Changing a nanobody's contacts with a histidine kinase, one mutant at a time

The target is a histidine kinase from Erwiniaceae, and the chain used here may be only one domain of it. Histidine kinases are bacterial sensor proteins that pass on signals by transferring phosphate.

Target sequence: MQQIATSESQIMDYFKTAGAHLTKEKETIAEIYAEVLACKSFVNNKDLIRALLERLECESDVVKLDIYRNALEAVLQRTPGDIF

The site lies mostly on helices. Its greasy part is L53, L56, L72 and L76, continued by P80, I83 and F84 in loops. Around this sit charged residues: K46, R50 and R69 are positive, E73 is negative. A binder therefore meets an oily groove with a charged rim.

The binder is a nanobody, a single antibody domain that makes most of its contacts through three loops, CDR1 to CDR3. Both chains are numbered sequentially.

Starting nanobody: QVQLQESGGGLVQAGGSLRLSCAASGTISKILIMGWYRQAPGKEREFVAAILKGGDPFYADSVKGRFTISRDNAKNTVYLQMNSLKPEDTAVYYCAVLGRNSASSPLNTYWGQGTQVTVSS

In the starting model, binder L32 and I33 (CDR1) pack against target L53, and F58 (CDR2) covers R69, L72, E73 and L76. Binder D56 forms a salt bridge with target R69. In CDR3, A96 and T109 meet target F84. All structures and outcomes here are computer predictions, and no experiment has tested them. Each mutant is compared with the incumbent, the best design so far.

The first mutant is L52V/T109I, in CDR2 and CDR3. If the binder takes on these edits, its engagement with the target will likely be impaired, so the start remains the incumbent. Binder L52 packs on target L53 and L72, while the T109 side chain hydrogen-bonds to the backbone of F84. The mutant's own pose is too uncertain to read. A likely reason is that isoleucine cannot make that hydrogen bond, though L52V may contribute.

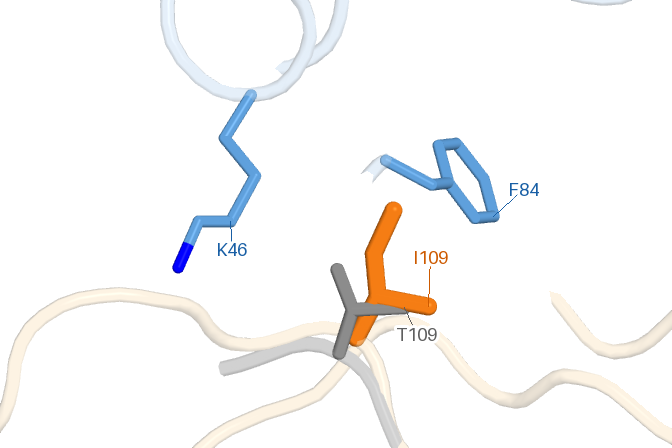
T109I near target K46 and F84, with the old side chain gray, the new one orange and the target blue; the mutant is laid onto the earlier design's pose. These views use one predicted model apiece and draw its polar contacts as dashes; the discussion ignores those that don't recur across predictions.

Next comes F58D/Y59G, two neighbors in CDR2. The model estimates that F58D/Y59G diminishes binding, and the incumbent stays. F58 spreads over target R69, L72, E73 and L76, and the backbone of Y59 hydrogen-bonds to Q77. No reliable pose replaces these contacts. Aspartate is small and charged, probably a poor substitute for an aromatic ring on a greasy surface that also holds the negative E73.

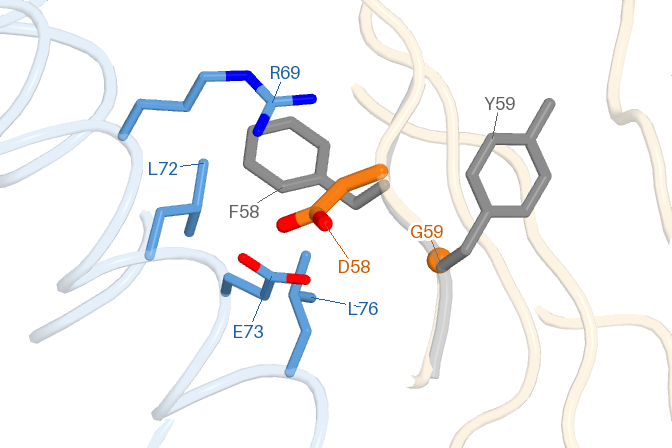
F58D/Y59G near target R69, L72, E73 and L76, with the mutant laid onto the earlier design's pose.

F58L/T109S makes gentler changes at two positions already met. Carrying F58L/T109S, the binder is predicted to attach with about equal firmness, so the incumbent is kept. L58 still touches target R69, L72 and E73 but loses L76, and S109 keeps both the side-chain hydrogen bond to the backbone of F84 and the packing there. Elsewhere, Y59 gains a backbone hydrogen bond to E73 and L52 leaves L53. Both new residues keep the basic character of the old ones, which may be why little changes.

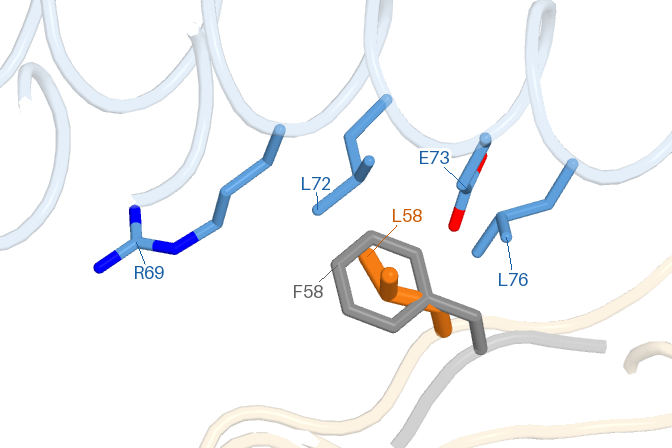
F58L near target R69, L72, E73 and L76.

F58Q/L107F pairs a CDR2 edit with one in CDR3. With both in place, the binder appears in the modelling to underperform the incumbent, which is retained. F58 supplies the broad packing described above, and L107 rests on target R50. The mutant's pose cannot be trusted in detail. Glutamine is polar and has no ring, so it probably covers the greasy patch less well; the share owed to L107F is unknown.

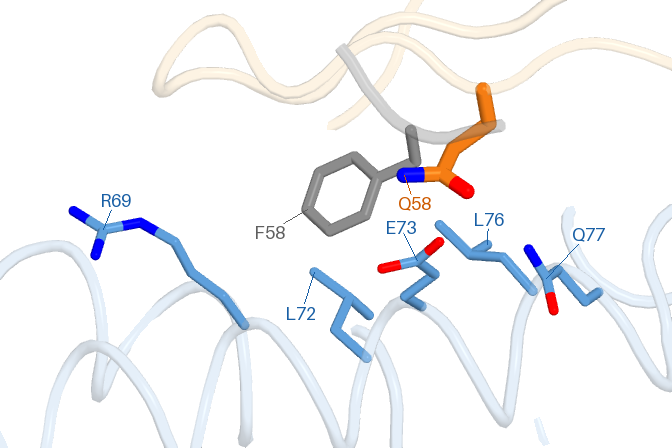
F58Q near target R69, L72, E73, L76 and Q77.

P57F/F58Y puts two aromatic residues side by side in CDR2. If the binder takes on P57F/F58Y, its engagement with the target will likely be impaired, and the incumbent stands. P57 gives a backbone hydrogen bond to target R69, next to the packing of F58. No dependable pose shows what becomes of either. Tyrosine keeps the ring but adds a polar hydroxyl, and phenylalanine is bulkier than proline; either might disturb the fit.

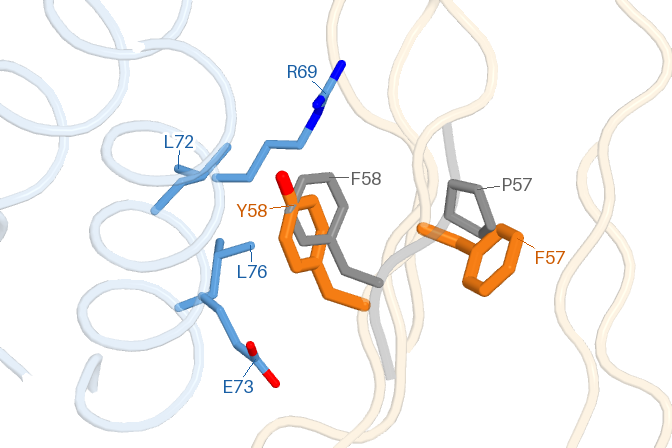
P57F/F58Y near target R69, L72, E73 and L76.

K30R/F58L joins CDR1 to CDR2. The model estimates that K30R/F58L diminishes binding, so the incumbent is unchanged. K30 has no steady contact with the target, and arginine preserves its positive charge. F58L was tolerated beside T109S, so leucine alone is not an obvious culprit. The contacts do not explain this result.

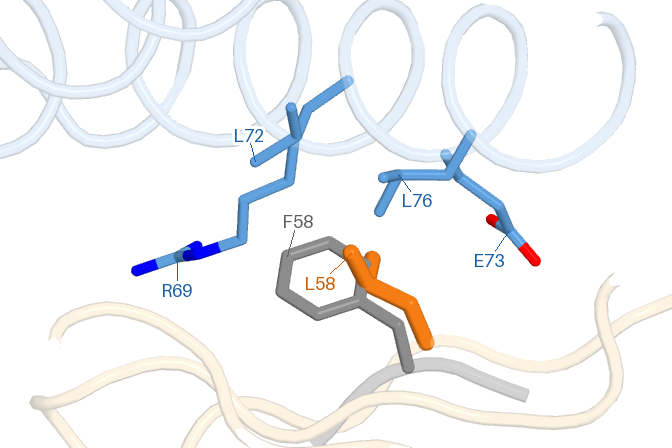
F58L, from the mutant K30R/F58L, near target R69, L72, E73 and L76.

Y59W/T109L enlarges one side chain and makes another greasy. Carrying Y59W/T109L, the binder is predicted to attach less firmly, and the incumbent remains. Y59 meets target Q77 through its backbone, while T109 reaches the backbone of F84 with its side chain. The new pose is unclear. Leucine, like isoleucine, cannot form T109's hydrogen bond, which may account for part of the loss.

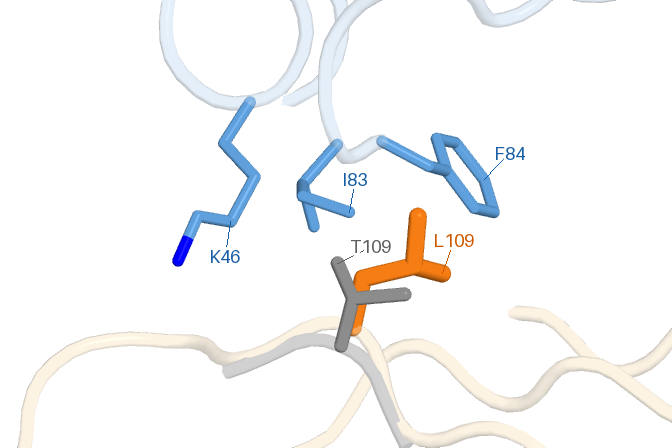
T109L near target K46, I83 and F84, with the mutant laid onto the earlier design's pose.

P57I/T109D changes CDR2 and CDR3. With P57I/T109D in place, the binder appears in the modelling to outbind the incumbent, and both edits are carried forward. The side chain of D109 gives up the hydrogen bond to the backbone of F84 and forms a salt bridge with target K46. I57 has no steady contact, so P57's backbone bond to R69 is gone, as is L52's packing on L53. Binder K30 now pairs with target E57, and R45 reaches G81. The new opposite-charge pairs plausibly outweigh the losses, though the two edits were not separated.

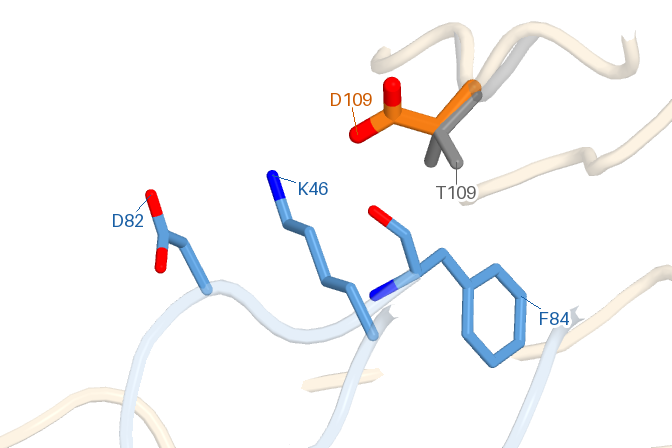
T109D near target K46, D82 and F84, with the old binder laid onto the new pose.

On this new incumbent, F58L/S105G is next. If the binder takes on F58L/S105G, its engagement with the target will likely be impaired, so the incumbent holds. F58 still packs on R69, L72, E73 and L76, whereas S105, in CDR3, has no steady contact. The mutant's contacts cannot be read with confidence. Leucine offers less surface than phenylalanine, and glycine may loosen the loop; which matters more is unresolved.

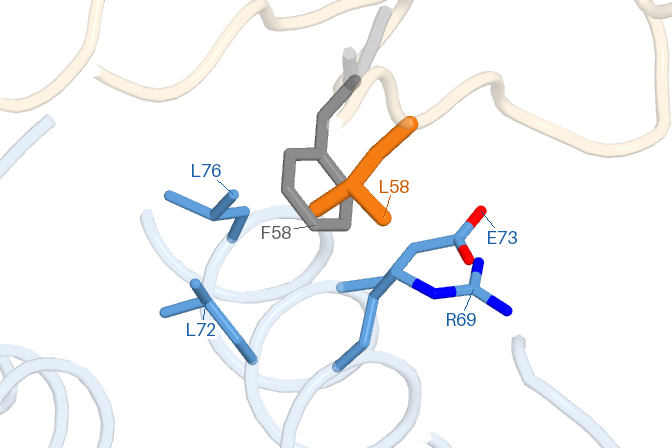
F58L, from the mutant F58L/S105G, near target R69, L72, E73 and L76.

G35K/Y59F places a lysine at the end of CDR1 and removes a hydroxyl in CDR2. The model estimates that G35K/Y59F greatly diminishes binding, and the incumbent is kept. G35 lies lightly against target F84, and Y59 uses its backbone to hold Q77. No firm pose emerges. Lysine is long and charged where glycine has no side chain at all, so crowding near F84 is a reasonable suspicion.

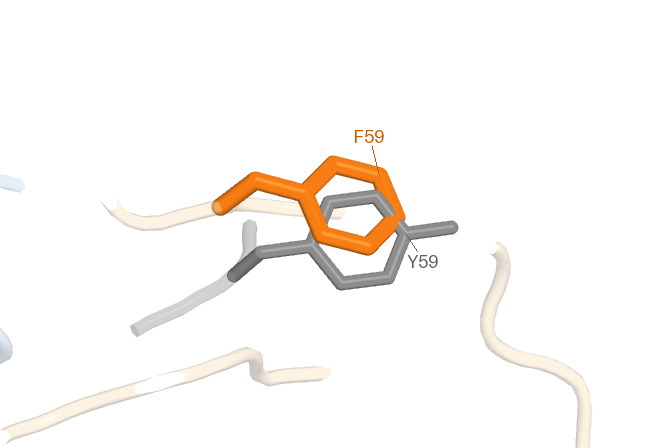
Y59F, with no target residue close enough to be drawn.

K30R/F58L returns, now on the improved background. Carrying K30R/F58L, the binder is again predicted to attach less firmly, and the incumbent stays. K30 now has a salt bridge with target E57, but arginine could in principle keep that charge pairing. F58L trims the aromatic surface over L72 and L76, a possible cost. With no trustworthy pose, the cause remains open.

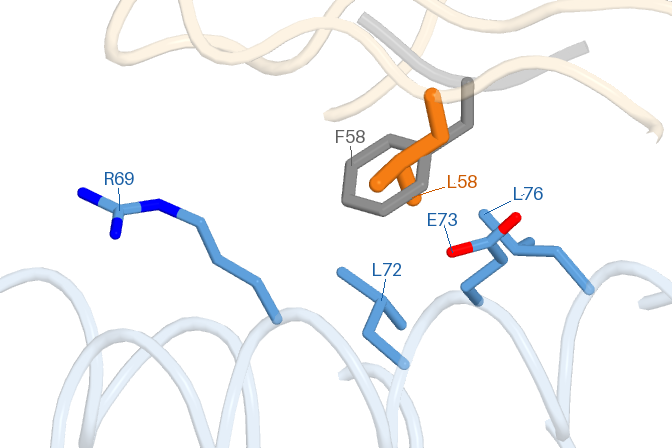
F58L, from the second K30R/F58L mutant, near target R69, L72, E73 and L76.

I33T/Y59W alters CDR1 and CDR2. With I33T/Y59W in place, the binder appears in the modelling to underperform the incumbent, which is retained. Here the pose is readable: I33 packs on target L53 and F84, but T33 keeps only F84. W59 preserves the backbone hydrogen bond to Q77, and L52 moves from L72 to L53. Threonine is more polar than isoleucine, which probably suits the greasy L53 less well, though tryptophan's effect cannot be excluded.

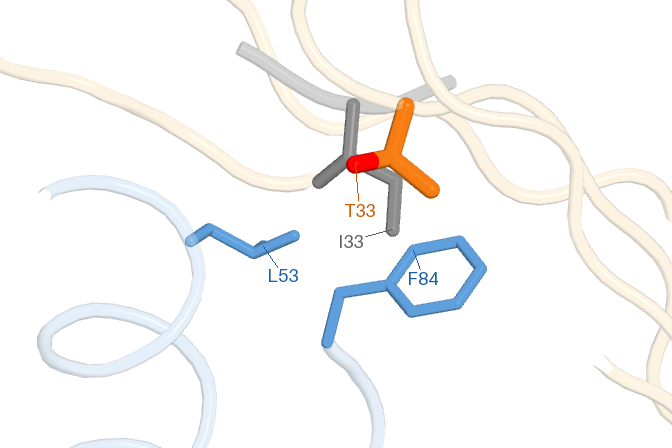
I33T near target L53 and F84.

F58L/A96S touches CDR2 and the start of CDR3. If the binder takes on F58L/A96S, its engagement with the target will likely be severely impaired, and the incumbent stands. F58 has its broad packing, and A96 sits against target F84. The replacement contacts are uncertain. Serine adds a polar group beside an aromatic ring, a plausible penalty on top of the lost phenylalanine.

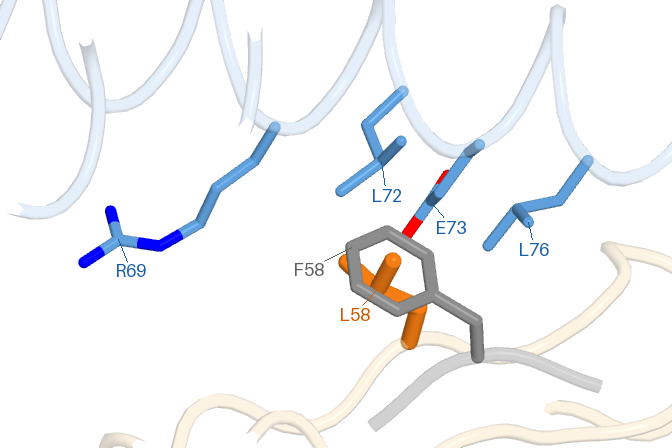
F58L, from the mutant F58L/A96S, near target R69, L72, E73 and L76.

Y59H/A96K follows. The model estimates that Y59H/A96K greatly diminishes binding, so nothing is carried forward. Y59 holds Q77 through its backbone, and A96 packs on F84. The mutant yields no convincing pose. Lysine is much larger than alanine and charged, so it probably fits badly against F84; Y59H is not tested separately.

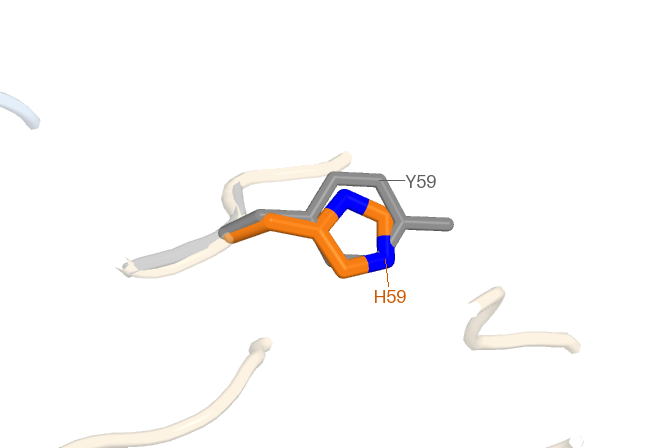
Y59H, laid onto the earlier design's pose, with no target residue close enough to be drawn.

D56E/Y59W stays within CDR2. Carrying D56E/Y59W, the binder is predicted to attach less firmly, and the incumbent remains. D56 packs on target R69 and forms a salt bridge with it. Glutamate has the same charge but a longer side chain, so the pairing may fit less neatly. The pose is not clear enough to confirm this or to exclude Y59W.

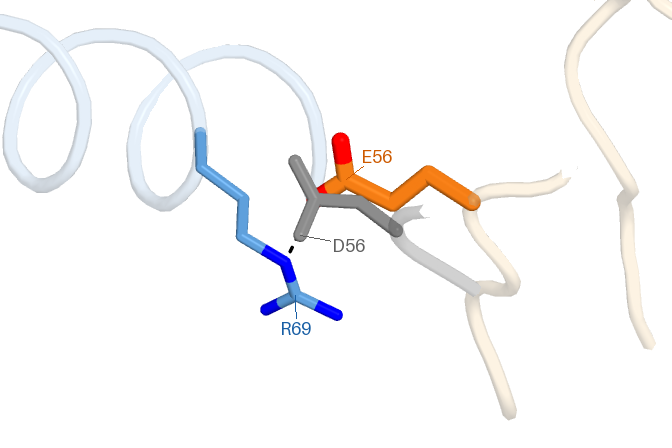
D56E near target R69.

K53R/R100E edits CDR2 and CDR3. With K53R/R100E in place, the binder appears in the modelling to outbind the incumbent, and both edits are kept. Position 53 has no steady contact before or after. R100 only grazes target E54 and E57, while E100 forms a salt bridge with R50. The Y37 side chain also gains a hydrogen bond to the backbone of L76, L52 regains L53, and L98 packs on K46. K30's salt bridge, I33's packing on F84 and R45's backbone bond to G81 disappear. The new opposite-charge pair at R50 is the likeliest reason for the gain.

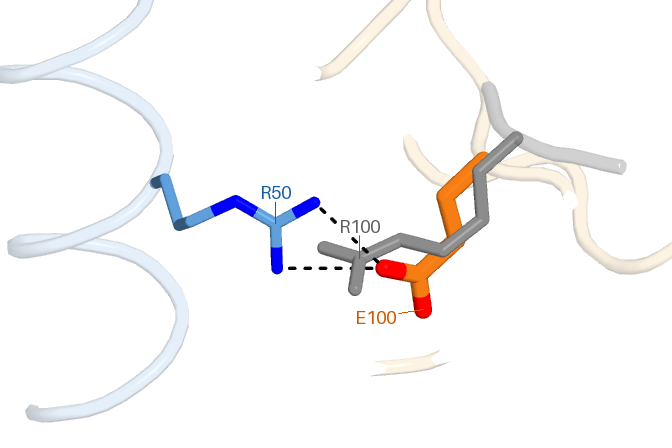
R100E near target R50, with the old binder laid onto the new pose.

P106E/N108L changes two more CDR3 residues. If the binder takes on P106E/N108L, its engagement with the target will likely be enhanced, and both edits join the incumbent. Position 106 stays at the fringe of target R50 and position 108 at the fringe of K46. The one clear gain is elsewhere, where binder Y37 packs on I83. These contacts explain the improvement only weakly.

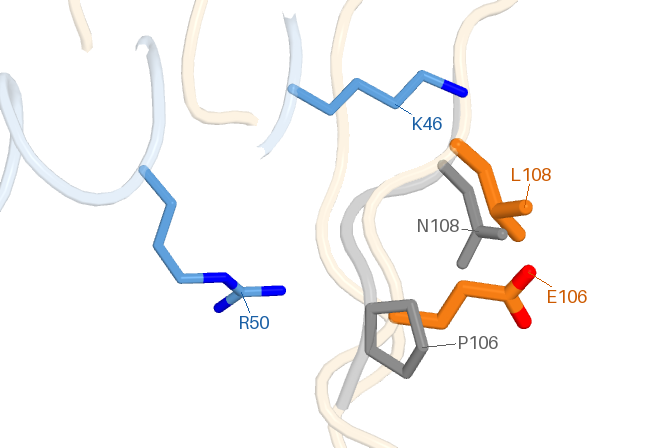
P106E/N108L near target K46 and R50.

D56E/D109L alters two acidic residues. The model estimates that D56E/D109L greatly diminishes binding, and the incumbent stays. D56 pairs with target R69, and D109 pairs with K46 while also touching F84. No reliable pose survives. Leucine has no charge to offer K46, which probably hurts, but D56E may share the blame.

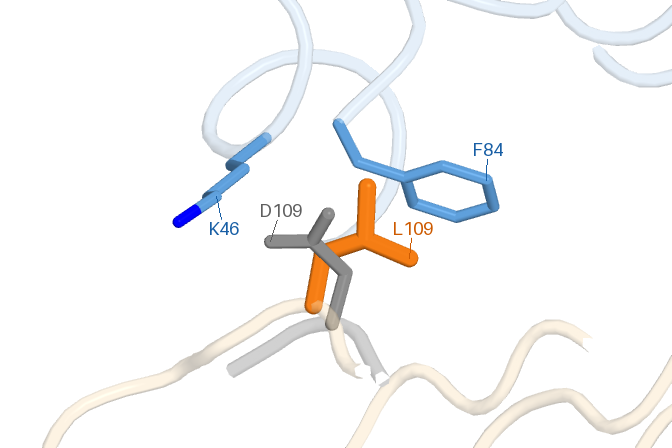
D109L near target K46 and F84.

A96T/L107V makes two modest-looking CDR3 changes. Carrying A96T/L107V, the binder is predicted to attach far less firmly, so the incumbent is retained. T96 still packs on target F84, and V107 still packs on K46 and R50. However, L107's backbone hydrogen bond to K46 is lost, as is Y37's packing on I83. Valine's smaller side chain may fill the site less well, yet the size of the drop exceeds what these contacts explain.

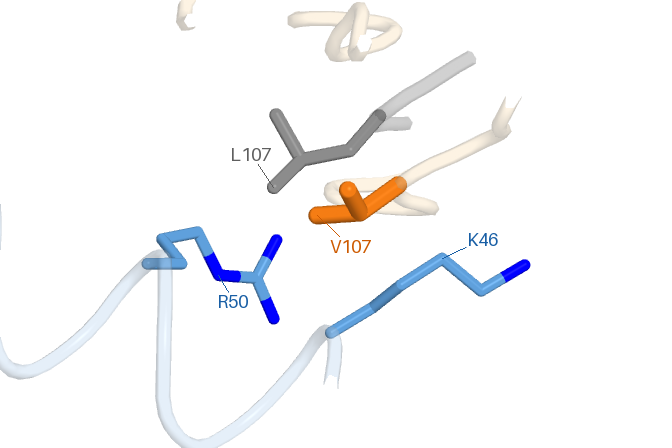
L107V near target K46 and R50.

The best design overall is therefore the incumbent that carries P57I/T109D, K53R/R100E and P106E/N108L. It is predicted to bind far more firmly than the start, though its modelled interface is only moderately certain.

Final nanobody: QVQLQESGGGLVQAGGSLRLSCAASGTISKILIMGWYRQAPGKEREFVAAILRGGDIFYADSVKGRFTISRDNAKNTVYLQMNSLKPEDTAVYYCAVLGENSASSELLDYWGQGTQVTVSS

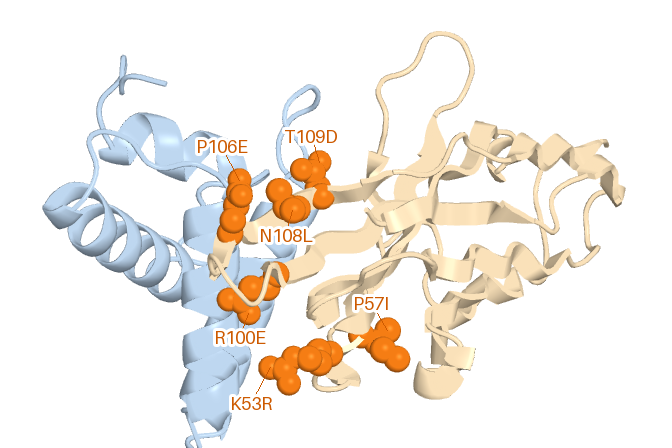
The whole final complex, with the target pale blue, the binder pale orange and the side chains that differ from the start shown as orange spheres.

What, then, does this target want from a binder? The predictions favor a greasy core with acidic residues at its edge. At binder position 58, phenylalanine covers target L72 and L76 best; leucine matches it in one pairing but does worse in others, and no replacement improves on it. Position 96 favors a small, nonpolar alanine against F84, since serine, lysine and threonine all accompany large losses, though always beside a second edit. L52, I33 and L107 are also best left greasy and unchanged, with the same caution.

The rim calls for negative charge: D109 toward K46, E100 toward R50 and D56 toward R69. At 109, serine can stand in for the original threonine, but isoleucine and leucine appear only in weaker mutants. At 56, lengthening aspartate to glutamate never helps in the pairs tried. Position 59 holds Q77 through its backbone, yet every mutant that changes its side chain is predicted to be worse, so tyrosine is the safer choice. Avoid a charged residue at 58 or 96, a lysine at 35, and greasy replacements at 109.